The target is a lipocalin-like domain-containing protein from Bacteroidales.

Target sequence: MVCMTWGCDKKWPINGNLDGYWQLMTVETKANGTKTDCHRMYMGIQLHMVELTDLGGNGYKSFFGEFSYDEDQDIVIIKNLKGKNATSDDGQLAAIPDLNPYGINAQETVFKVVKADGKALILESDYARLTLRSF

Starting nanobody, numbered sequentially like the target: QVQLVESGGGLVQAGGSLRLSCAASGRTVSNYPMGWFRQAPGKEREFVAVVFSIGGATDYAHSVKGRFTISRDNAKNTVYLQMNSLKPEDTAVYYCAVALADSSGRTEYYWGQGTQVTVSS

Structure prediction before any mutation:
Amino acid sequence: MVCMTWGCDKKWPINGNLDGYWQLMTVETKANGTKTDCHRMYMGIQLHMVELTDLGGNGYKSFFGEFSYDEDQDIVIIKNLKGKNATSDDGQLAAIPDLNPYGINAQETVFKVVKADGKALILESDYARLTLRSF
Amino acid sequence: QVQLVESGGGLVQAGGSLRLSCAASGRTVSNYPMGWFRQAPGKEREFVAVVFSIGGATDYAHSVKGRFTISRDNAKNTVYLQMNSLKPEDTAVYYCAVALADSSGRTEYYWGQGTQVTVSS
Repeated sequence: MVCMTWGCDKKWPINGNLDGYWQLMTVETKANGTKTDCHRMYMGIQLHMVELTDLGGNGYKSFFGEFSYDEDQDIVIIKNLKGKNATSDDGQLAAIPDLNPYGINAQETVFKVVKADGKALILESDYARLTLRSF
Repeated sequence: QVQLVESGGGLVQAGGSLRLSCAASGRTVSNYPMGWFRQAPGKEREFVAVVFSIGGATDYAHSVKGRFTISRDNAKNTVYLQMNSLKPEDTAVYYCAVALADSSGRTEYYWGQGTQVTVSS
């Protein structure tokens, strides 16, 4: 039974097939078509939050921010990305160049959902096309 | 300063099991990815398993998937690696790691001293 009350809707994922943790496999920049293979970089999606994580020793920063998914229009908005820090400066907005390795070049980015079948996730903005895989 | 202390290594026969523990001290690590790496003699340190901070998501190297299980106990500031169906090729020094920001804000692994796991045939 699908429960329609306030206390029962937590089984209905608000992000649908986008929910979960994804490995970022490639970033293709649209201006010049440059395609970069990513090494152990990740995007986690849960509720209204997104986490961008470098576990590959690439020397990039890691961030969390706001995530929203409009299922009817099949668009994603990622905004307010802030650096992760264990002790200080949490809540500082990311410098844009630090976001570029993740295929993001603005504080607010709108992505079209090109593919989301639970195993593959492809997001496309005016700046870049991101290919992600479940793991 | 974070300190990571691994324990639980030892000698075990093929097909056996071991459970590794890694206790973190000096700071709370619950908001950061933690993982296990291993290094066999003459080889580079390789990824084994990671547990993420959001949602408890986990990932594994292909060679250990289905046999090893990573978990964490945030109340104890500790990560575990349950290793089942051990094979001689699992023989290595196992290192615990936590992914923290360095002074420039870049994500870096901070490592424990390692614990030896030896699997005899």

Nothing here has been measured; all structures and outcomes are computed predictions.

The P33Y swap replaces a CDR1 proline that rests against Leu55, in a loop of the target. Binding after P33Y is predicted to be weaker than in the starting design, which remains the baseline. The variant has no dependable pose, but a plausible reading is that tyrosine is too large for the space beside the leucine.

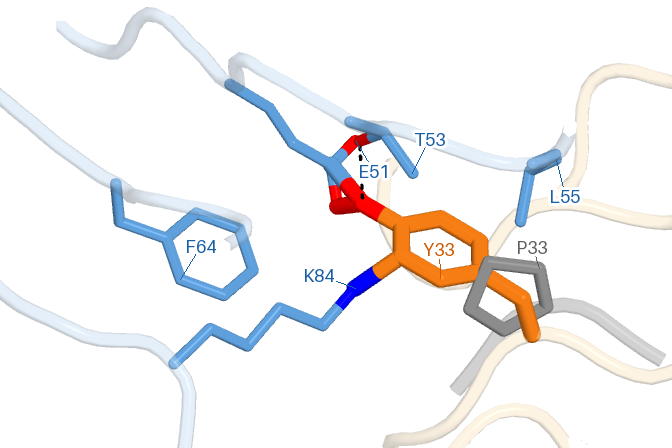
P33Y near target Glu51, Thr53 and Leu55, with the old side chain in gray, the new one in orange and target residues in blue. These views use one predicted model apiece and draw its polar contacts as dashes; the text goes by what most predictions agree on, which may be fewer bonds.

Y32R changes the neighboring tyrosine, which only grazes the target's Asn85 and Ala86. In this variant, the modelled grip on the target is weaker than in the baseline. The complex cannot be placed with confidence, and such faint original contacts do not explain the loss.

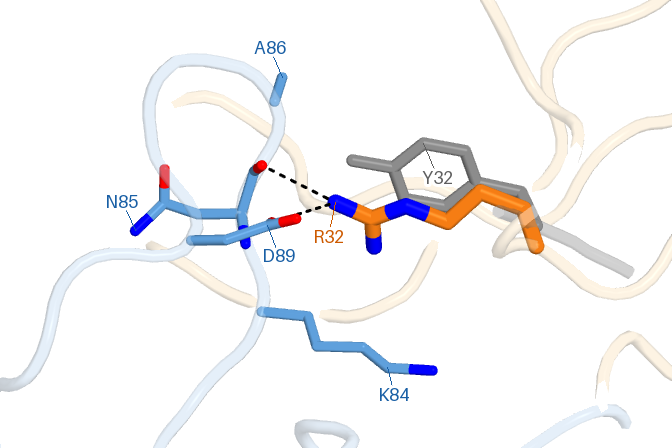
Y32R near target Lys84, Asn85, Ala86 and Asp89.

In CDR3, T107L replaces a threonine that hydrogen-bonds to target Ser62 and pairs, backbone to backbone, with target Tyr60. The binder bearing T107L is expected to stick less well than the baseline. Its pose is uncertain. Leucine has no hydroxyl to offer the serine, and its bulk may also disturb the backbone pairing.

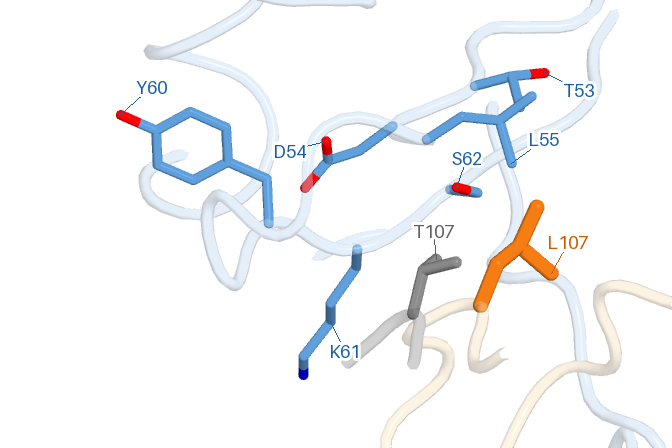
T107L beside target Tyr60, Lys61 and Ser62.

D59I alters a CDR2 aspartate that lies against the target's Phe135. For this variant, predicted binding deteriorates, and no reliable arrangement emerges. A hydrophobic side chain might seem a natural partner for phenylalanine, but this site may need the aspartate's polarity or its shape.

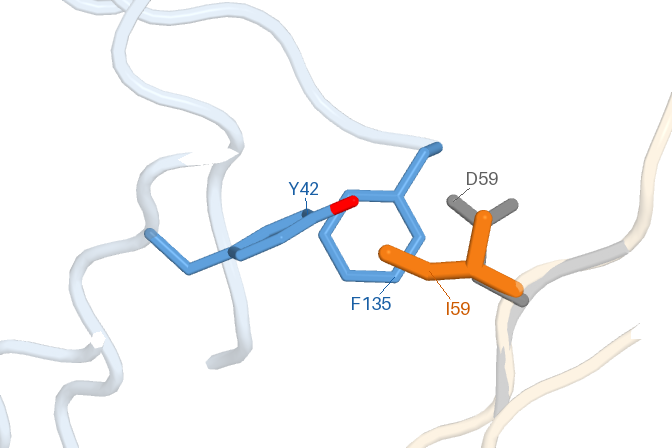
D59I, laid onto the earlier design's pose, with target Tyr42 and Phe135.

S53I replaces a CDR2 serine that hydrogen-bonds to Glu51, on a strand of the target. Computed binding after S53I is reduced. The way this variant docks is unresolved, though isoleucine cannot donate a side-chain hydrogen bond and would probably put a greasy group beside the carboxylate.

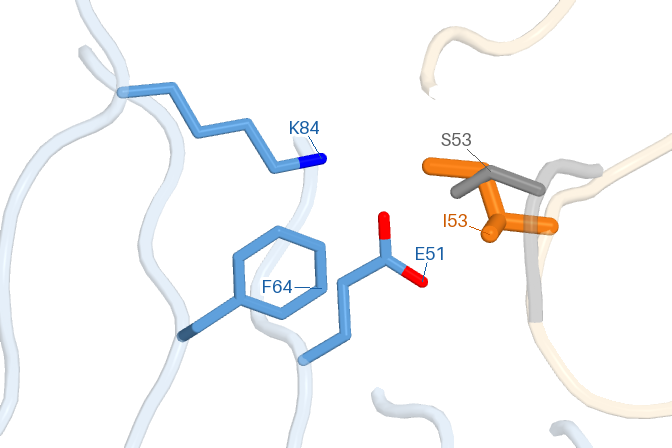
S53I with target Glu51, Phe64 and Lys84.

Y109W changes a CDR3 tyrosine that packs against target Leu55 and hydrogen-bonds to its backbone. In this variant, the association is predicted to be stronger than in the baseline. Tryptophan keeps both interactions: its indole NH can serve as the donor, and its broader ring probably covers the leucine more fully. Y109W is carried forward into the new baseline.

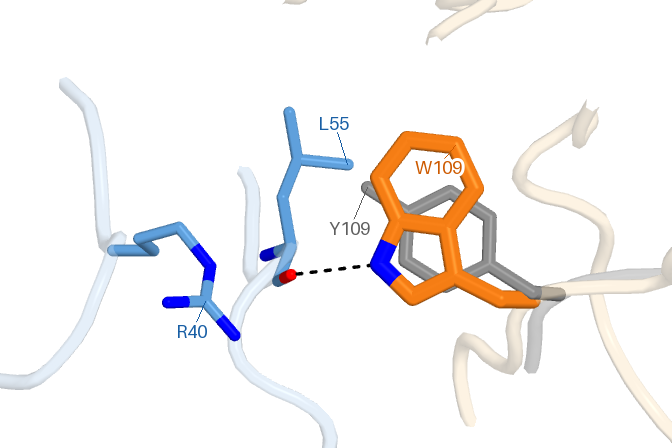
Y109W with target Arg40 and Leu55.

F52Y adds a hydroxyl to a CDR2 phenylalanine nestled among the target's Tyr21, Tyr42, Leu55 and Phe135. The binder bearing F52Y is predicted to stick far worse than the baseline, and it finds no convincing pose. This largely nonpolar patch may have neither room for the extra oxygen nor a well-placed hydrogen-bond partner for it.

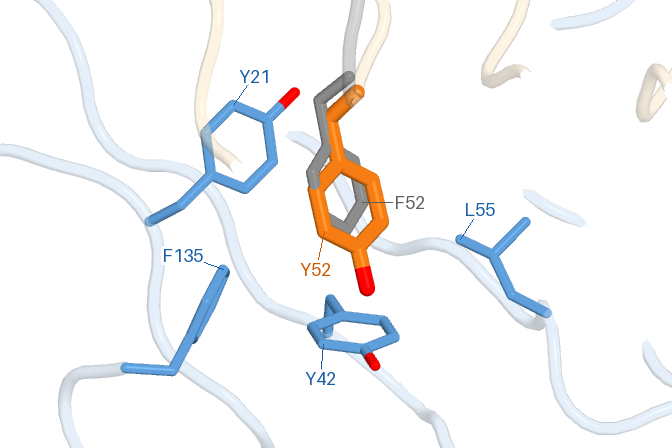
F52Y, superimposed on the earlier design's pose, with target Tyr21, Tyr42, Leu55 and Phe135.

A99V enlarges a CDR3 alanine that just brushes target Leu55. For this variant, binding is expected to decline. There is no trustworthy geometry to inspect, but the binder's Pro33 and Trp109 already contact that leucine, and a branched valine may crowd them.

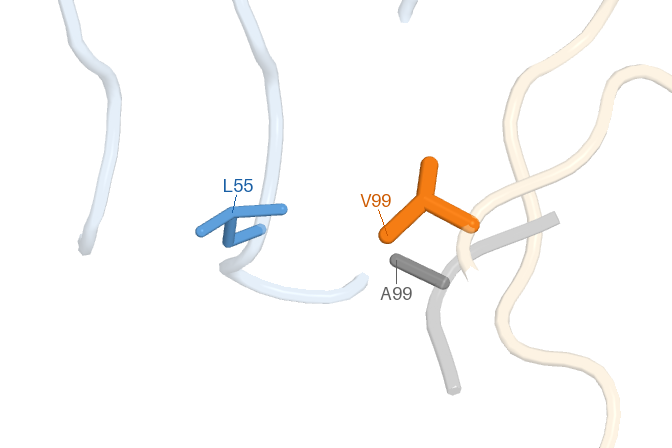
A99V beside target Leu55.

I54W replaces a CDR2 isoleucine that, in the current baseline, packs against target Glu51. Modelled binding after I54W is improved. The tryptophan lies along a target strand, over Gly44, Ile45 and Gln46. Glycine's lack of a side chain may leave room for a flat ring, although this comparison cannot separate the benefit of adding tryptophan from that of removing isoleucine. I54W joins Y109W in the baseline.

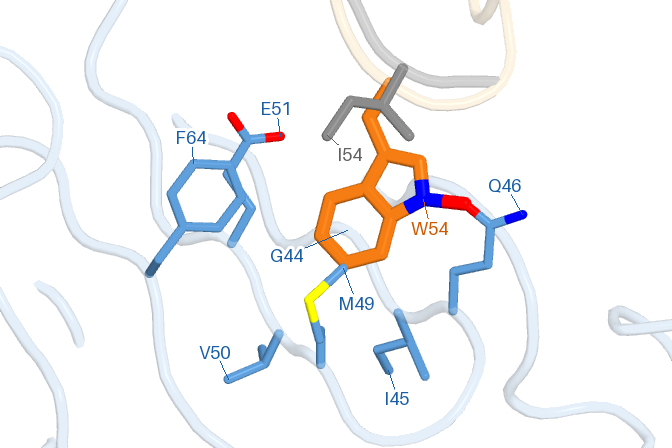
I54W with target Gly44, Ile45, Gln46 and Glu51.

D59V returns to the binder's Asp59, which now hydrogen-bonds to target Tyr42 as well as touching Phe135. In this variant, the computed attachment is far weaker than in the baseline. Valine packs against both aromatic residues, and the binder's Val50 gains a contact with target Leu55, but the hydrogen bond is gone. Together with D59I, this suggests that a branched hydrocarbon is a poor substitute for the carboxylate.

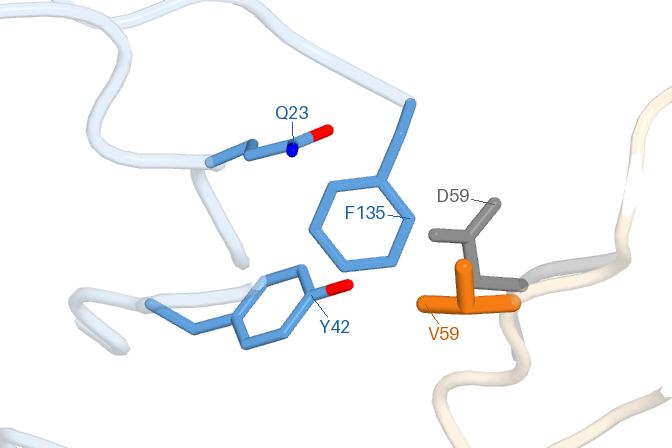
D59V with target Gln23, Tyr42 and Phe135.

F52L puts leucine in place of the phenylalanine that touches target Tyr21, Tyr42, Leu55 and Phe135. The binder bearing F52L is expected to hold on less well than the baseline. Leucine still reaches Tyr21 and Phe135 but loses Tyr42 and Leu55. Since tyrosine also fares poorly here, the patch seems to need a ring large enough to span it, without a polar tip.

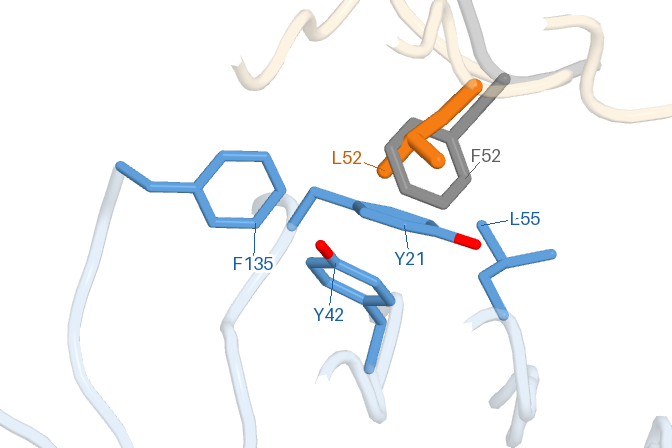
F52L among target Tyr21, Tyr42, Leu55 and Phe135.

G105Q gives a side chain to a CDR3 glycine that has only a glancing contact with target Lys61. For this variant, predicted binding worsens. Glutamine does pack against the lysine, but that contact may not repay the loss of glycine's freedom to bend the loop.

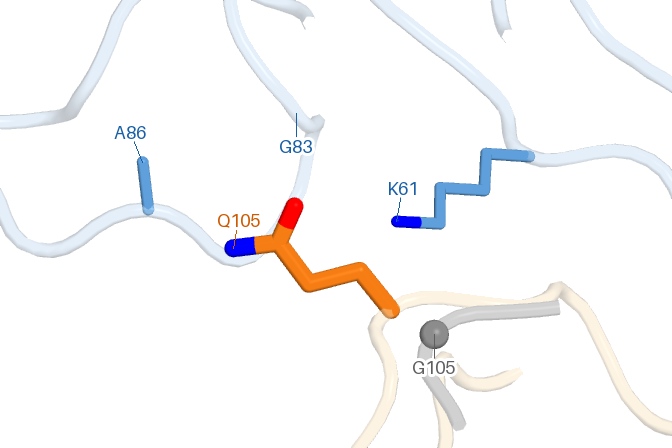
G105Q with target Lys61, Gly83 and Ala86.

G105P places proline at the same glycine, on the fringe of target Lys61. Binding after G105P is predicted to be greatly reduced, and the complex has no well-defined pose. Proline restricts the backbone and removes its NH, which could distort the stretch leading to the binder's Arg106 and Thr107, both hydrogen-bonded to the target in the baseline.

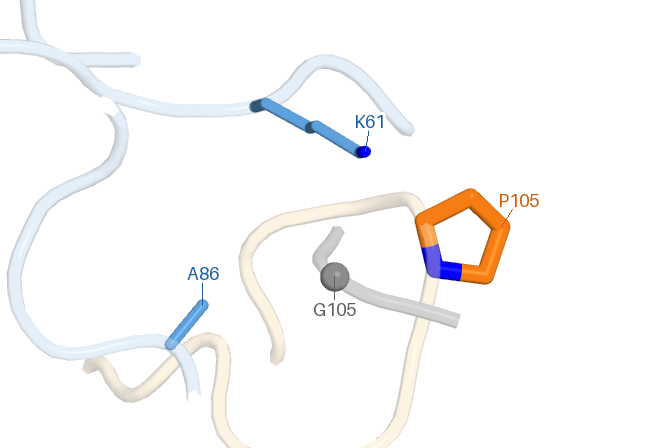
G105P with target Lys61 and Ala86.

G105E introduces a negative charge at that glycine, again next to target Lys61. In this variant, the modelled interaction is about as strong as in the baseline. Glutamate packs against the target's Lys61 and Gly83. It is nearly the size of glutamine, so attraction to the lysine may be what offsets the cost of replacing glycine, though no salt bridge is evident. The baseline keeps Gly105.

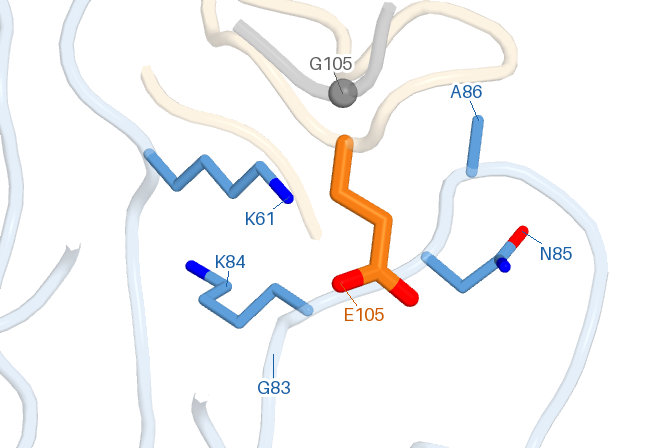
G105E with target Lys61, Gly83 and Lys84.

R106Y replaces a CDR3 arginine that lies against target Gly59 and hydrogen-bonds to its backbone. The binder bearing R106Y is predicted to adhere less well than the baseline. Tyrosine spreads across the target's Gly59, Tyr60 and Lys61 but loses the hydrogen bond. On this loop, wider packing apparently does not make up for the arginine's polar contact or its charge.

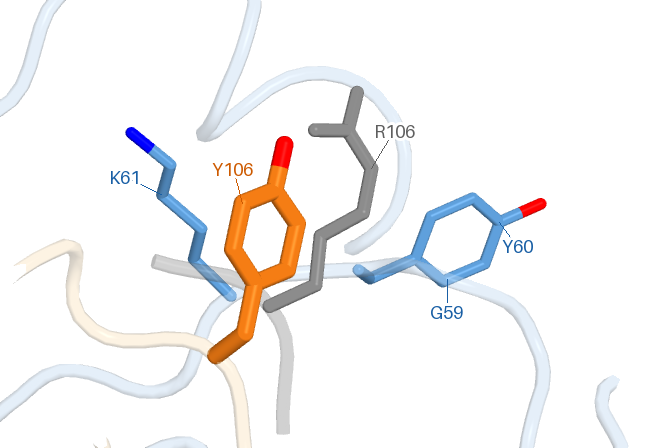
R106Y beside target Gly59, Tyr60 and Lys61.

W54A trims away the binder's tryptophan that covers target Gly44, Ile45 and Gln46. For this variant, binding is expected to stay about the same, and the baseline retains Trp54. Alanine makes no persistent contact with the target, so the ring's packing appears dispensable. The earlier gain from I54W may therefore owe more to removing isoleucine, whose branched shape could sit poorly in this loop or against target Glu51.

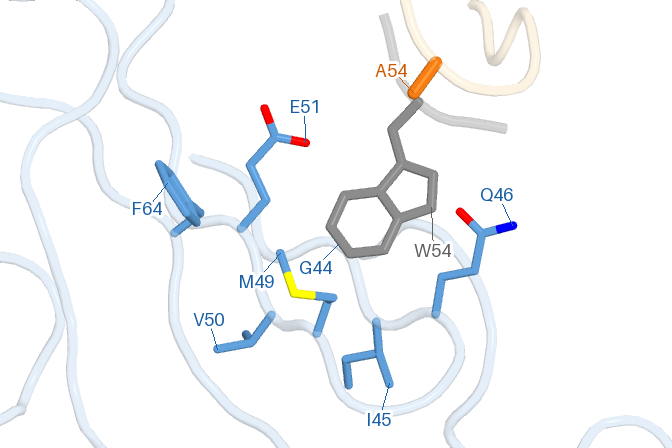
W54A with target Gly44, Ile45, Gln46 and Glu51.

R106F offers phenylalanine in place of the arginine that touches target Gly59 and bonds to its backbone. Computed binding after R106F is sharply reduced. The ring contacts the same target residues as tyrosine, Gly59, Tyr60 and Lys61, and likewise lacks the hydrogen bond. The contacts do not explain the larger loss, although a wholly nonpolar side chain may be especially ill suited to this spot.

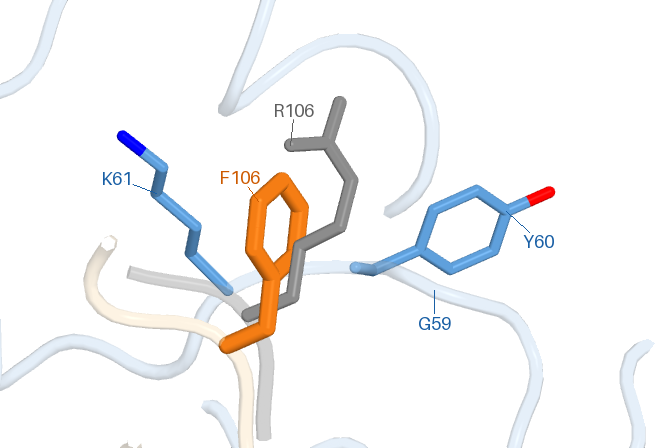
R106F beside target Gly59, Tyr60 and Lys61.

T58A shortens a CDR2 threonine that scarcely reaches target Phe135. In this variant, the bond with the target is predicted to be stronger than in the baseline. Alanine is just as marginal a contact, but the binder's adjacent Asp59 now packs against target Tyr42. The benefit is probably indirect, with the smaller residue letting its neighbor settle closer. T58A is kept.

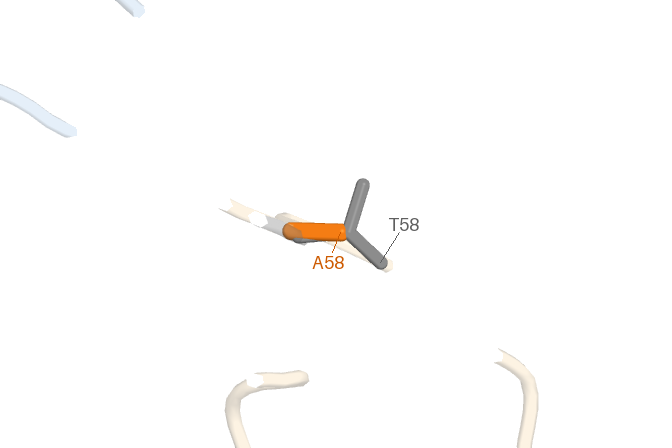
T58A, with no target residue close enough to be drawn.

The best design overall combines Y109W, I54W and T58A. It is predicted to bind far better than the starting nanobody, with moderate confidence in the modelled interface.

Final sequence: QVQLVESGGGLVQAGGSLRLSCAASGRTVSNYPMGWFRQAPGKEREFVAVVFSWGGAADYAHSVKGRFTISRDNAKNTVYLQMNSLKPEDTAVYYCAVALADSSGRTEWYWGQGTQVTVSS

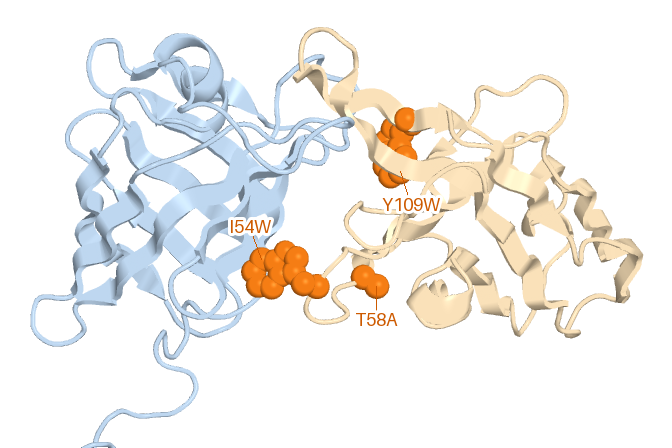
The whole final complex, with the target in pale blue, the binder in pale orange and the side chains that differ from the start as orange spheres.

For this target, the predictions favor a close nonpolar fit held in place by specific hydrogen bonds. The binder's Phe52 spans the target's Tyr21, Tyr42, Leu55 and Phe135, and neither leucine nor tyrosine replaces it well. Around target Leu55, tryptophan is preferred at binder position 109, where it both packs and donates a hydrogen bond, while Pro33 and Ala99 are best left compact.

The favored polar residues on the binder are Asp59, bonded to target Tyr42; Arg106, bonded to the backbone of target Gly59; and Thr107, bonded to target Tyr60 and Ser62. Ser53 is also preferred over isoleucine, although its initial bond to target Glu51 is not evident in the final model. There, the binder's Trp54 hydrogen-bonds to target Glu51 and Tyr21, yet alanine did about as well at position 54 when tried, so a large ring seems optional. Nearby, alanine is favored over threonine at binder position 58, and position 105 accepts glycine or glutamate.

The predictions argue against trading the binder's hydrogen-bonding side chains for hydrophobic ones, crowding target Leu55, putting arginine at binder position 32, or placing glutamine or especially proline at 105. Touching more of this target is not enough to improve predicted binding, particularly when a hydrogen bond is given up in exchange.